# Reading the interface of a minibinder against RuvC

The target is the Holliday junction resolvase RuvC from Aurantimonadaceae, possibly just one domain of it: MRVLALDLATNSGVAIVDGDATIVCTSWPLLDGVRTSGRHAPPLDVRHVLAVQSLRNRLKRLIAIHRPDVVAVEREFGRGVGSRLLVALYTAGQEAAYDAGLPCLGVRLGDWRKHVHGSAGWTTDRYKDEAMRLVPDAPDADAAEATLIARYVSQTARSTPADAPSAKR

The starting design is a minibinder of 73 residues: MSEEMKELNAKVDEFVETLEGKTNEEKLKLVREFIESQGYTVLSANFVAPDVISFNLDIDGDVIVLGVVVGEE

Here is the predicted structure of the unmutated complex.
């Protein structure tokens, strides 16, 4: 089973795992061509639209190239103004999966962290440090964590009978 | 932002300043041609706001977005 895992943010973690093989381990700075300050910067609301468009375009290309069987997206948690963008990115991830005719799994932060690390109560820095230790070839912690999410989904699907896993997740 | 994208944005901003008096539709066409003249493949160009153009570039297999403010609202 080939799993595309997404940790969606302005720097999105992206990974594809097929069994024990890591096919993609990267991160996407969605606004890397867009100014964020000064007189040439688009307004914040426009930058949010540009981030969503960037994600949509990158996902369409990635899915077409690698043909995953399932898309797993880390579930968004709302927190103030930034949470509007994160919700929009989460929905764009779902849209990309459904447009390709793929199931989309919401993955809870606490669930995958507890499975992978044995704890859901660490500091953010500790999670990032441990992710980089577990995925040393990752370019950054966002890519490393996306890889761990992909492994989590792949492992739980393989440990479950083929006819049962959708009901449990 | 990468150094490459910083350099491209700076060149595009300078070029847009030379287009004073043109309509935003005219600016879209001219800025697209300018970006292509710098060696980039433009996959699409669209207004995301009346005065902001989204250029989607193919750079080494990635789709990179530029958000170019053209100054009219």

The site has two parts. A target loop carries Asp32, Gly33, Val34, Arg35, Arg39, His40 and Pro42, and a helical stretch presents Val46 and Leu50, then the polar Gln53, Ser54, Asn57, Arg58 and Arg61. The binder meets the loop mainly with its N-terminus, first helix and third strand, and lays its sheet along the helix.

Every contact and verdict here comes from predicted structures, with nothing measured at the bench. Each mutant is compared with the parent sequence, meaning the best design up to that point.

## The sheet along the target helix

Swap in A49F and the binder ends up weaker in the prediction. The binder's Ala49, on the first strand, only grazes target Val46, and the much larger Phe49 does no more. Next door, binder Val48 trades target Leu50 for Val46 and Val49, while binder Val63 picks up target Arg58. The ring may shift the sheet without finding a place of its own, and the edit is dropped.

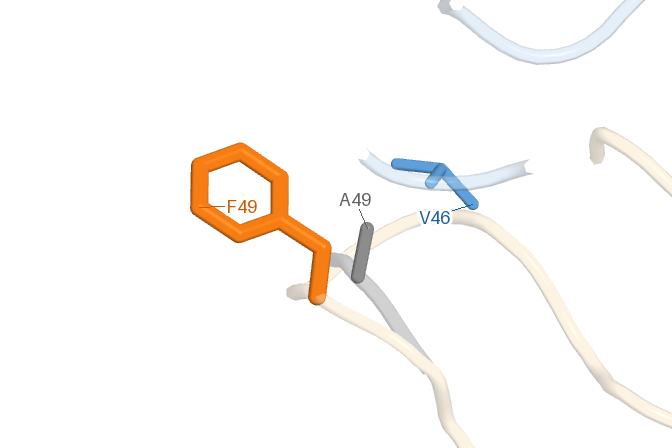
A49F beside target Val46, with the old side chain in gray, the new one in orange and the target in blue. These views use one predicted model apiece and draw its polar contacts as dashes; the text goes by what most predictions agree on, which may be fewer bonds.

G61M, V63P and V65W together: a worse binder, as modelled. Binder positions 61 and 63 keep their backbone hydrogen bonds to target Arg61 and Arg58, but Pro63 lacks the valine's packing against target Asn57 and Arg61. Binder Trp65 spreads across target Gln53, Ser54 and Asn57, and binder Asn56 loses its hydrogen bond to that asparagine. Proline in a strand and crowding by tryptophan are both plausible causes, and none of the edits is kept.

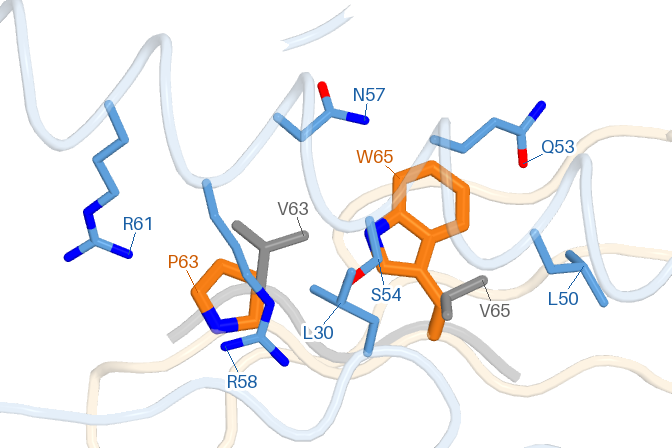
V65W and V63P against target Gln53, Ser54, Asn57, Arg58 and Arg61.

After G61E, the binder is predicted to bind about as before. A glutamate in this binder loop might seem a natural partner for target Arg61, but no salt bridge appears, and the glycine's backbone hydrogen bond to that arginine gives way to a marginal contact. The parent sequence keeps Gly61.

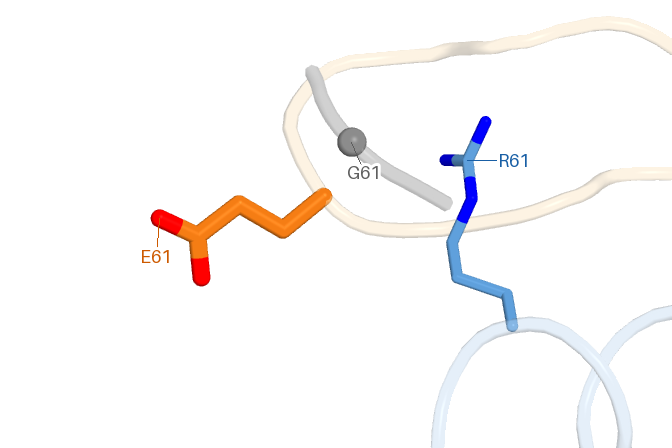
G61E next to target Arg61.

The mutant with E17K, V52P and G67L is expected to be far less able to bind the target. In the parent sequence, Glu17 pairs with target Arg39, Val52 rests on target Pro42 and Val46, and Gly67 lies just within reach of target Gly33, Val34, Pro42 and Leu50. The mutant cannot be placed reliably, so there are no new contacts to read. Proline may disrupt the second strand, or leucine may overfill the space by the third. The set is discarded.

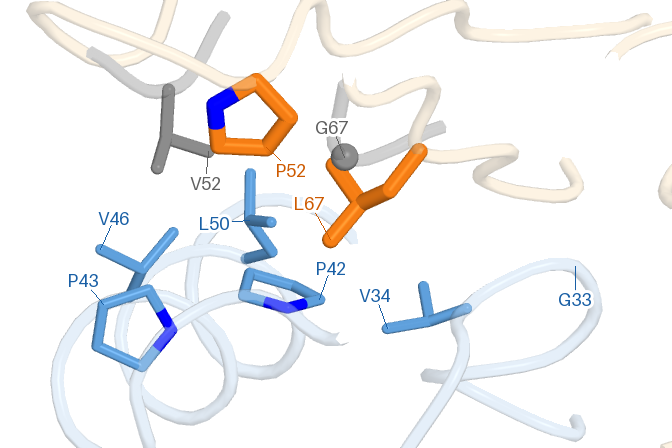
G67L and V52P with target Gly33, Val34, Pro42, Val46 and Leu50.

## Around target Gly33 and Arg35

Swap in A10D and the result is a stronger predicted binder. Ala10, on the binder's first helix, hardly reaches target Arg35, whereas Asp10 forms a salt bridge with it. Binder Asp13 already pairs with that arginine, but a guanidinium group can engage more than one carboxylate, which probably explains the gain. A10D joins the parent sequence.

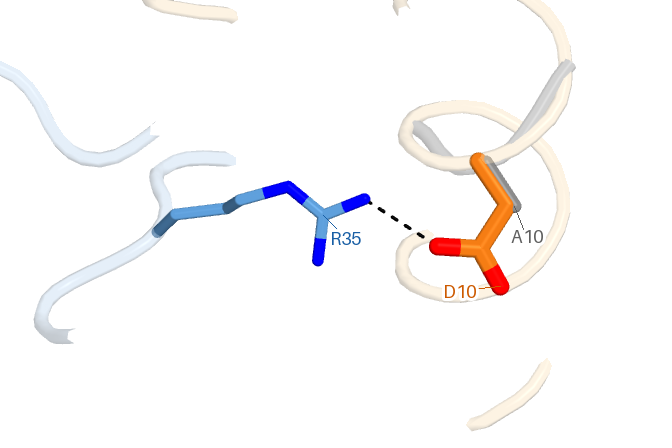
A10D beside target Arg35.

S2N, I64F and V65A: a far worse binder by prediction. Binder Ser2 has a backbone hydrogen bond to target Asp32, while Asn2 makes no lasting contact. Binder Phe64 settles against target Asp32 and Gly33, where the isoleucine was only marginally involved, and Ala65 still meets target Ser54. New contacts appear along the sheet, but binder Met1 loses target Val34 and Arg35, and Met5 loses target Gly33. Perhaps the N-terminal region is dislodged, though no single edit can be blamed. The parent sequence stays.

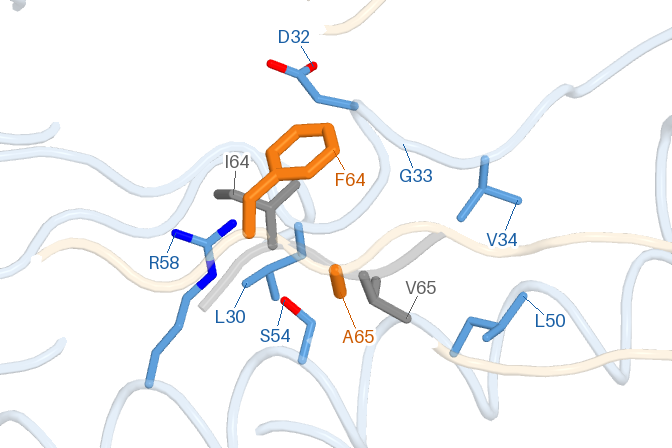
V65A and I64F among target Asp32, Gly33, Leu50, Ser54 and Arg58.

After N9L, the modelled binder likely binds tighter. Asn9, on the binder's first helix, hydrogen-bonds to the backbone of target Gly33 and leans on Arg35. Leu9 instead covers target Gly33, Val34 and Arg35, with a backbone hydrogen bond to the arginine. Binder Gly67 now bonds backbone to backbone with target Gly33, and binder Val65 reaches target Leu50. The leucine seems to give the loop a nonpolar surface while the strand takes over the hydrogen bonding. N9L is carried forward.

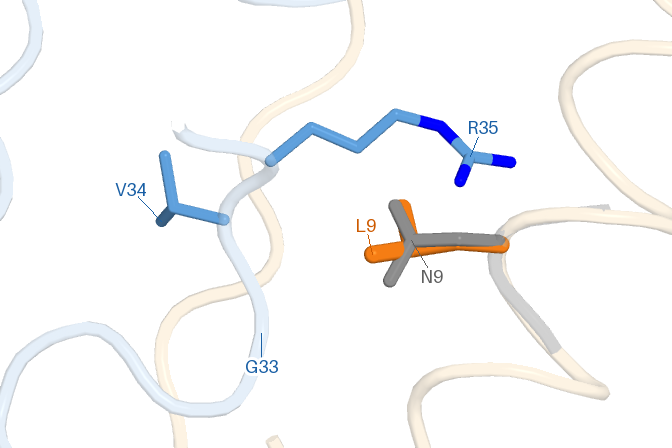
N9L against target Gly33, Val34 and Arg35.

## The third strand and its neighbors

The G67A mutant is predicted to be about as able to bind as the parent sequence. Binder Ala67 preserves the backbone bond to target Gly33 and sets its methyl against Val34 and Leu50. Binder Val48 also gains target Val46, but binder Ser54 loses its hydrogen bond to target Gln53, and Val65 leaves target Leu50. Gains and losses may cancel, and Gly67 stays.

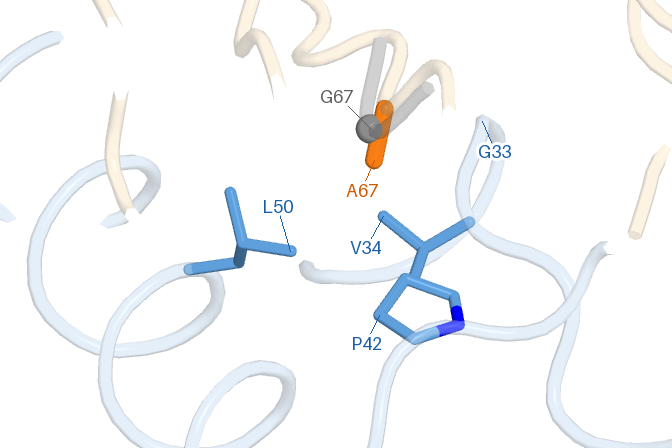
G67A amid target Gly33, Val34, Pro42 and Leu50.

Swap in V65T and computed binding ends up much like that of the parent sequence. Threonine has valine's branched shape with a hydroxyl replacing a methyl. Binder Thr65 stays on target Ser54 but lets go of Leu50, and the binder's own Ser54 loses its bond to target Gln53. The position apparently tolerates some polarity, but this mutant is not adopted.

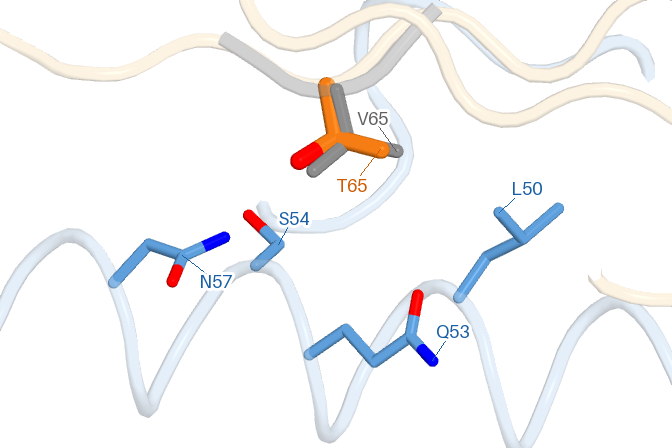
V65T facing target Leu50, Gln53, Ser54 and Asn57.

L9N, D10M and N56Q: weaker predicted binding. Binder Asn9 touches only Arg35 of the target loop, and Met10 just brushes that arginine where aspartate made a salt bridge. On the second strand, Gln56 preserves the hydrogen bond to target Asn57. Removing two residues that each helped on arrival is the likeliest explanation, and the parent sequence is unchanged.

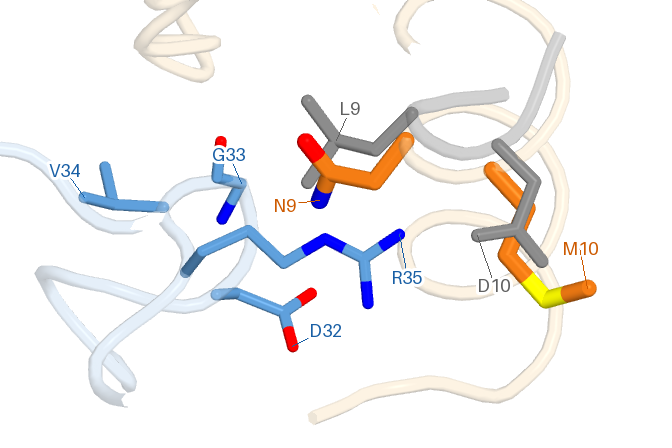
L9N and D10M by target Asp32, Gly33, Val34 and Arg35.

After N56Q, V63I and V65T, the binder is expected to bind tighter. Binder Gln56 keeps the hydrogen bond to target Asn57 and, being longer, also lies against it. Binder Ile63 covers target Asn57 and Arg61 as valine did, and Thr65 retains target Ser54 while losing Leu50. Since V65T alone is about neutral, a snugger fit around target Asn57 is a reasonable guess, but the credit belongs to the combination. All three enter the parent sequence.

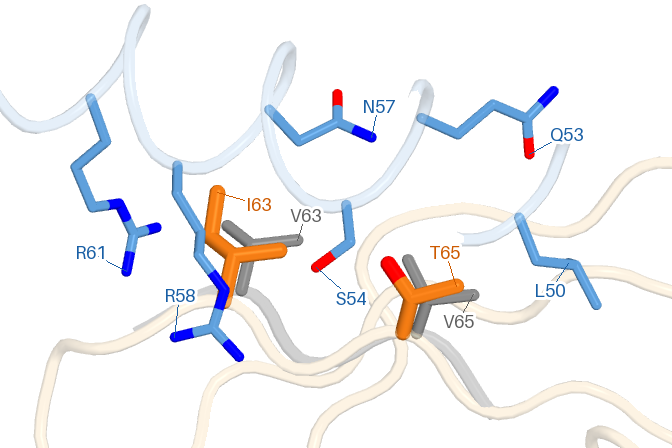
V65T and V63I along target Leu50, Ser54, Asn57, Arg58 and Arg61.

## The N-terminus and the rim of the site

The mutant carrying D13N, L43M and V69K is modelled as far less able to bind. Binder Asn13 still touches target His40 but has no charge to pair with Arg35. Binder Lys69 moves to target His40, abandoning the valine's seat on Pro42, and position 43 remains at the fringe of target Arg61. Binder Met1 also shifts from target Val34 and Arg35 to Asp32. Removing an acid and adding a base near an arginine-bearing loop is plausibly costly, and the edits are dropped.

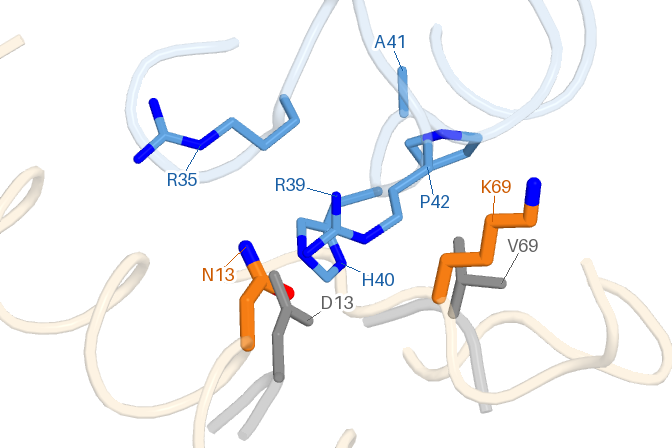
V69K and D13N with target Arg35, Arg39, His40, Ala41 and Pro42.

Swap in M1S, L43V and V69I and the predicted grip weakens. Binder Ile69 adds target His40 and Ala41 to the Pro42 contact, while Val43 loses a faint contact with target Arg61. Binder Ser1 cannot replace the methionine on target Val34 and Arg35, and binder Ser2 and Met5 lose their hold on the loop too. That loosening may outweigh any gain at position 69, and nothing is kept.

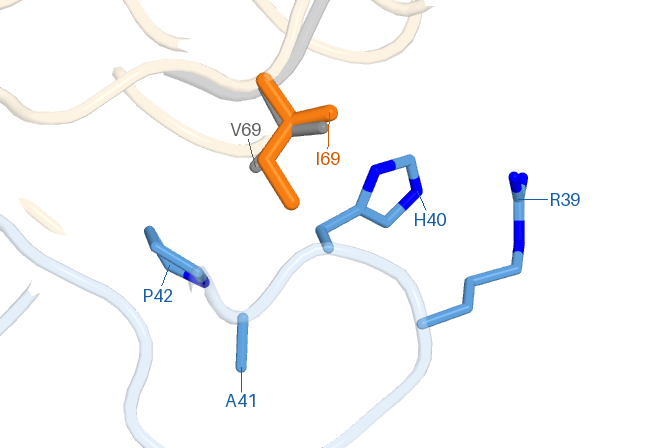
V69I near target Arg39, His40, Ala41 and Pro42.

M5L, I63T and G67A: a poorer binder in the computation. Binder Leu5 keeps target Asp32 but misses Gly33. Binder Thr63 exchanges packing on target Asn57 and Arg61 for a hydrogen bond to Arg61 and a backbone bond to Arg58. Binder Ala67 behaves as it did alone, when it was about neutral, so suspicion falls on reduced packing at positions 5 and 63. The parent sequence stands.

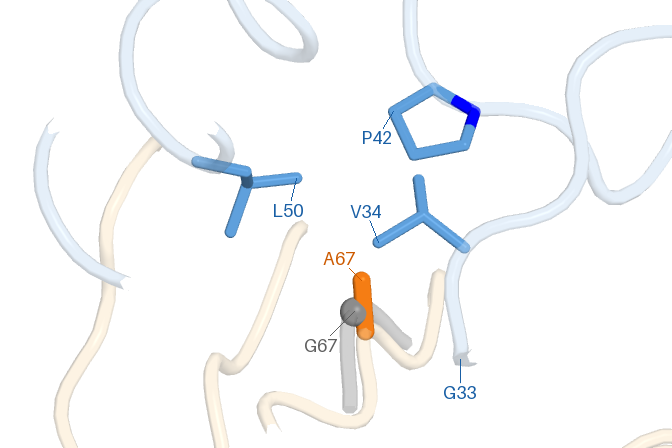
G67A shown with target Gly33, Val34, Pro42 and Leu50.

After M1Y, the binder is predicted to bind more loosely. Its Met1 lies across target Val34 and Arg35, whereas Tyr1 only skims Asp32, and binder Leu9 loses its backbone hydrogen bond to target Arg35. A flexible methionine probably follows this loop better than a rigid ring can, and Met1 stays.

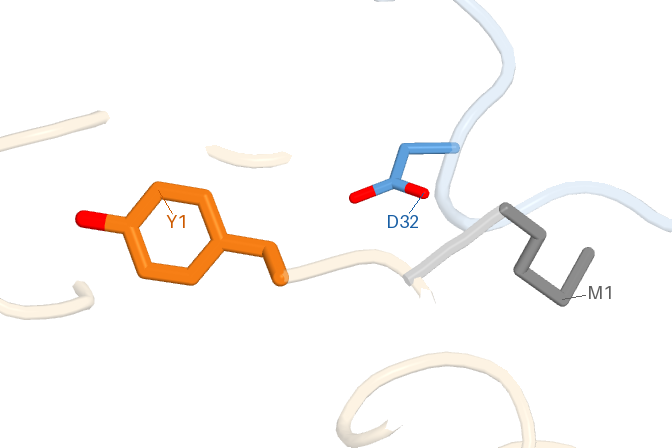
M1Y near target Asp32, with the old binder overlaid on the new pose.

The E17K mutant is expected to be about as able to bind as before. Binder Glu17 forms a salt bridge with target Arg39, and Lys17 finds no stable partner, while binder Thr65 picks up target Leu50. That bridge seems to contribute little, which suggests E17K alone does not explain the large loss seen with V52P and G67L. The edit is not adopted.

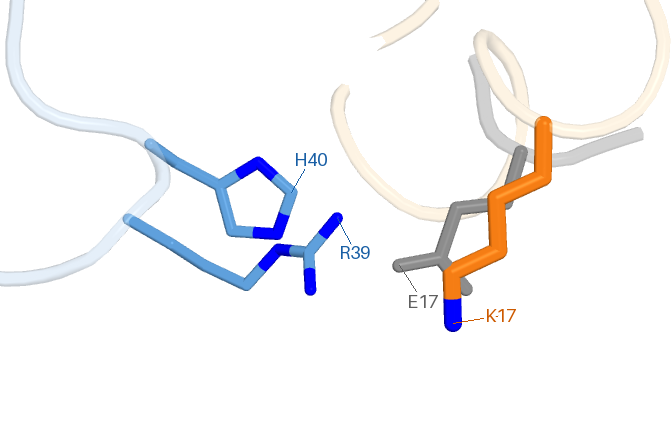
E17K beside target Arg39 and His40.

## The whole interface

The best design carries N9L, A10D, N56Q, V63I and V65T. It is predicted to bind far better than the start, and its interface is modelled with confidence.

Its sequence is: MSEEMKELLDKVDEFVETLEGKTNEEKLKLVREFIESQGYTVLSANFVAPDVISFQLDIDGDIITLGVVVGEE

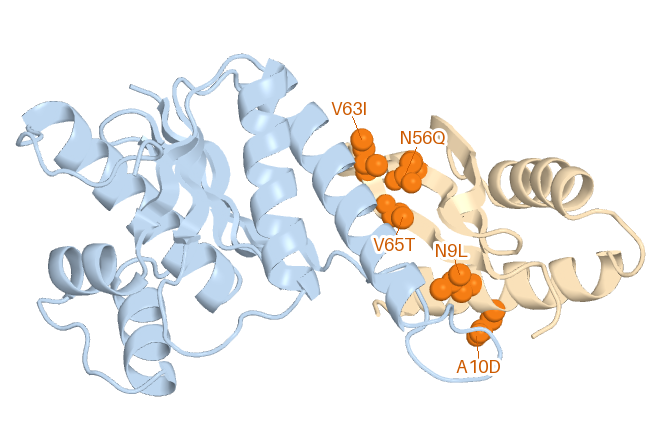
The final complex, with the target in pale blue, the binder in pale orange and side chains that differ from the start as orange spheres.

At the target loop, the predictions favor nonpolar cover combined with negative charge. The binder's Met1, Met5 and Leu9 lie over the stretch from target Asp32 to Arg35, while binder Asp10 and Asp13 pair with Arg35. A small residue at binder position 67, glycine or alanine, allows a backbone bond to target Gly33, and binder Val52 and Val69 cover target Pro42.

Along the target helix, they favor modest side chains: binder Val48 and Ala49 at the nonpolar end, then Gln56, Ile63 and Thr65 together around target Ser54 and Asn57, with binder Asp58 paired to target Arg61. The charge edits at binder positions 17 and 61 make little difference on their own.

They disfavor tyrosine at binder position 1 and phenylalanine at 49. On the less direct evidence of combined edits, also avoid prolines in the strands, bulky residues at 65 or 67, added positive charge near the target loop, and anything that peels the binder's N-terminus away from it.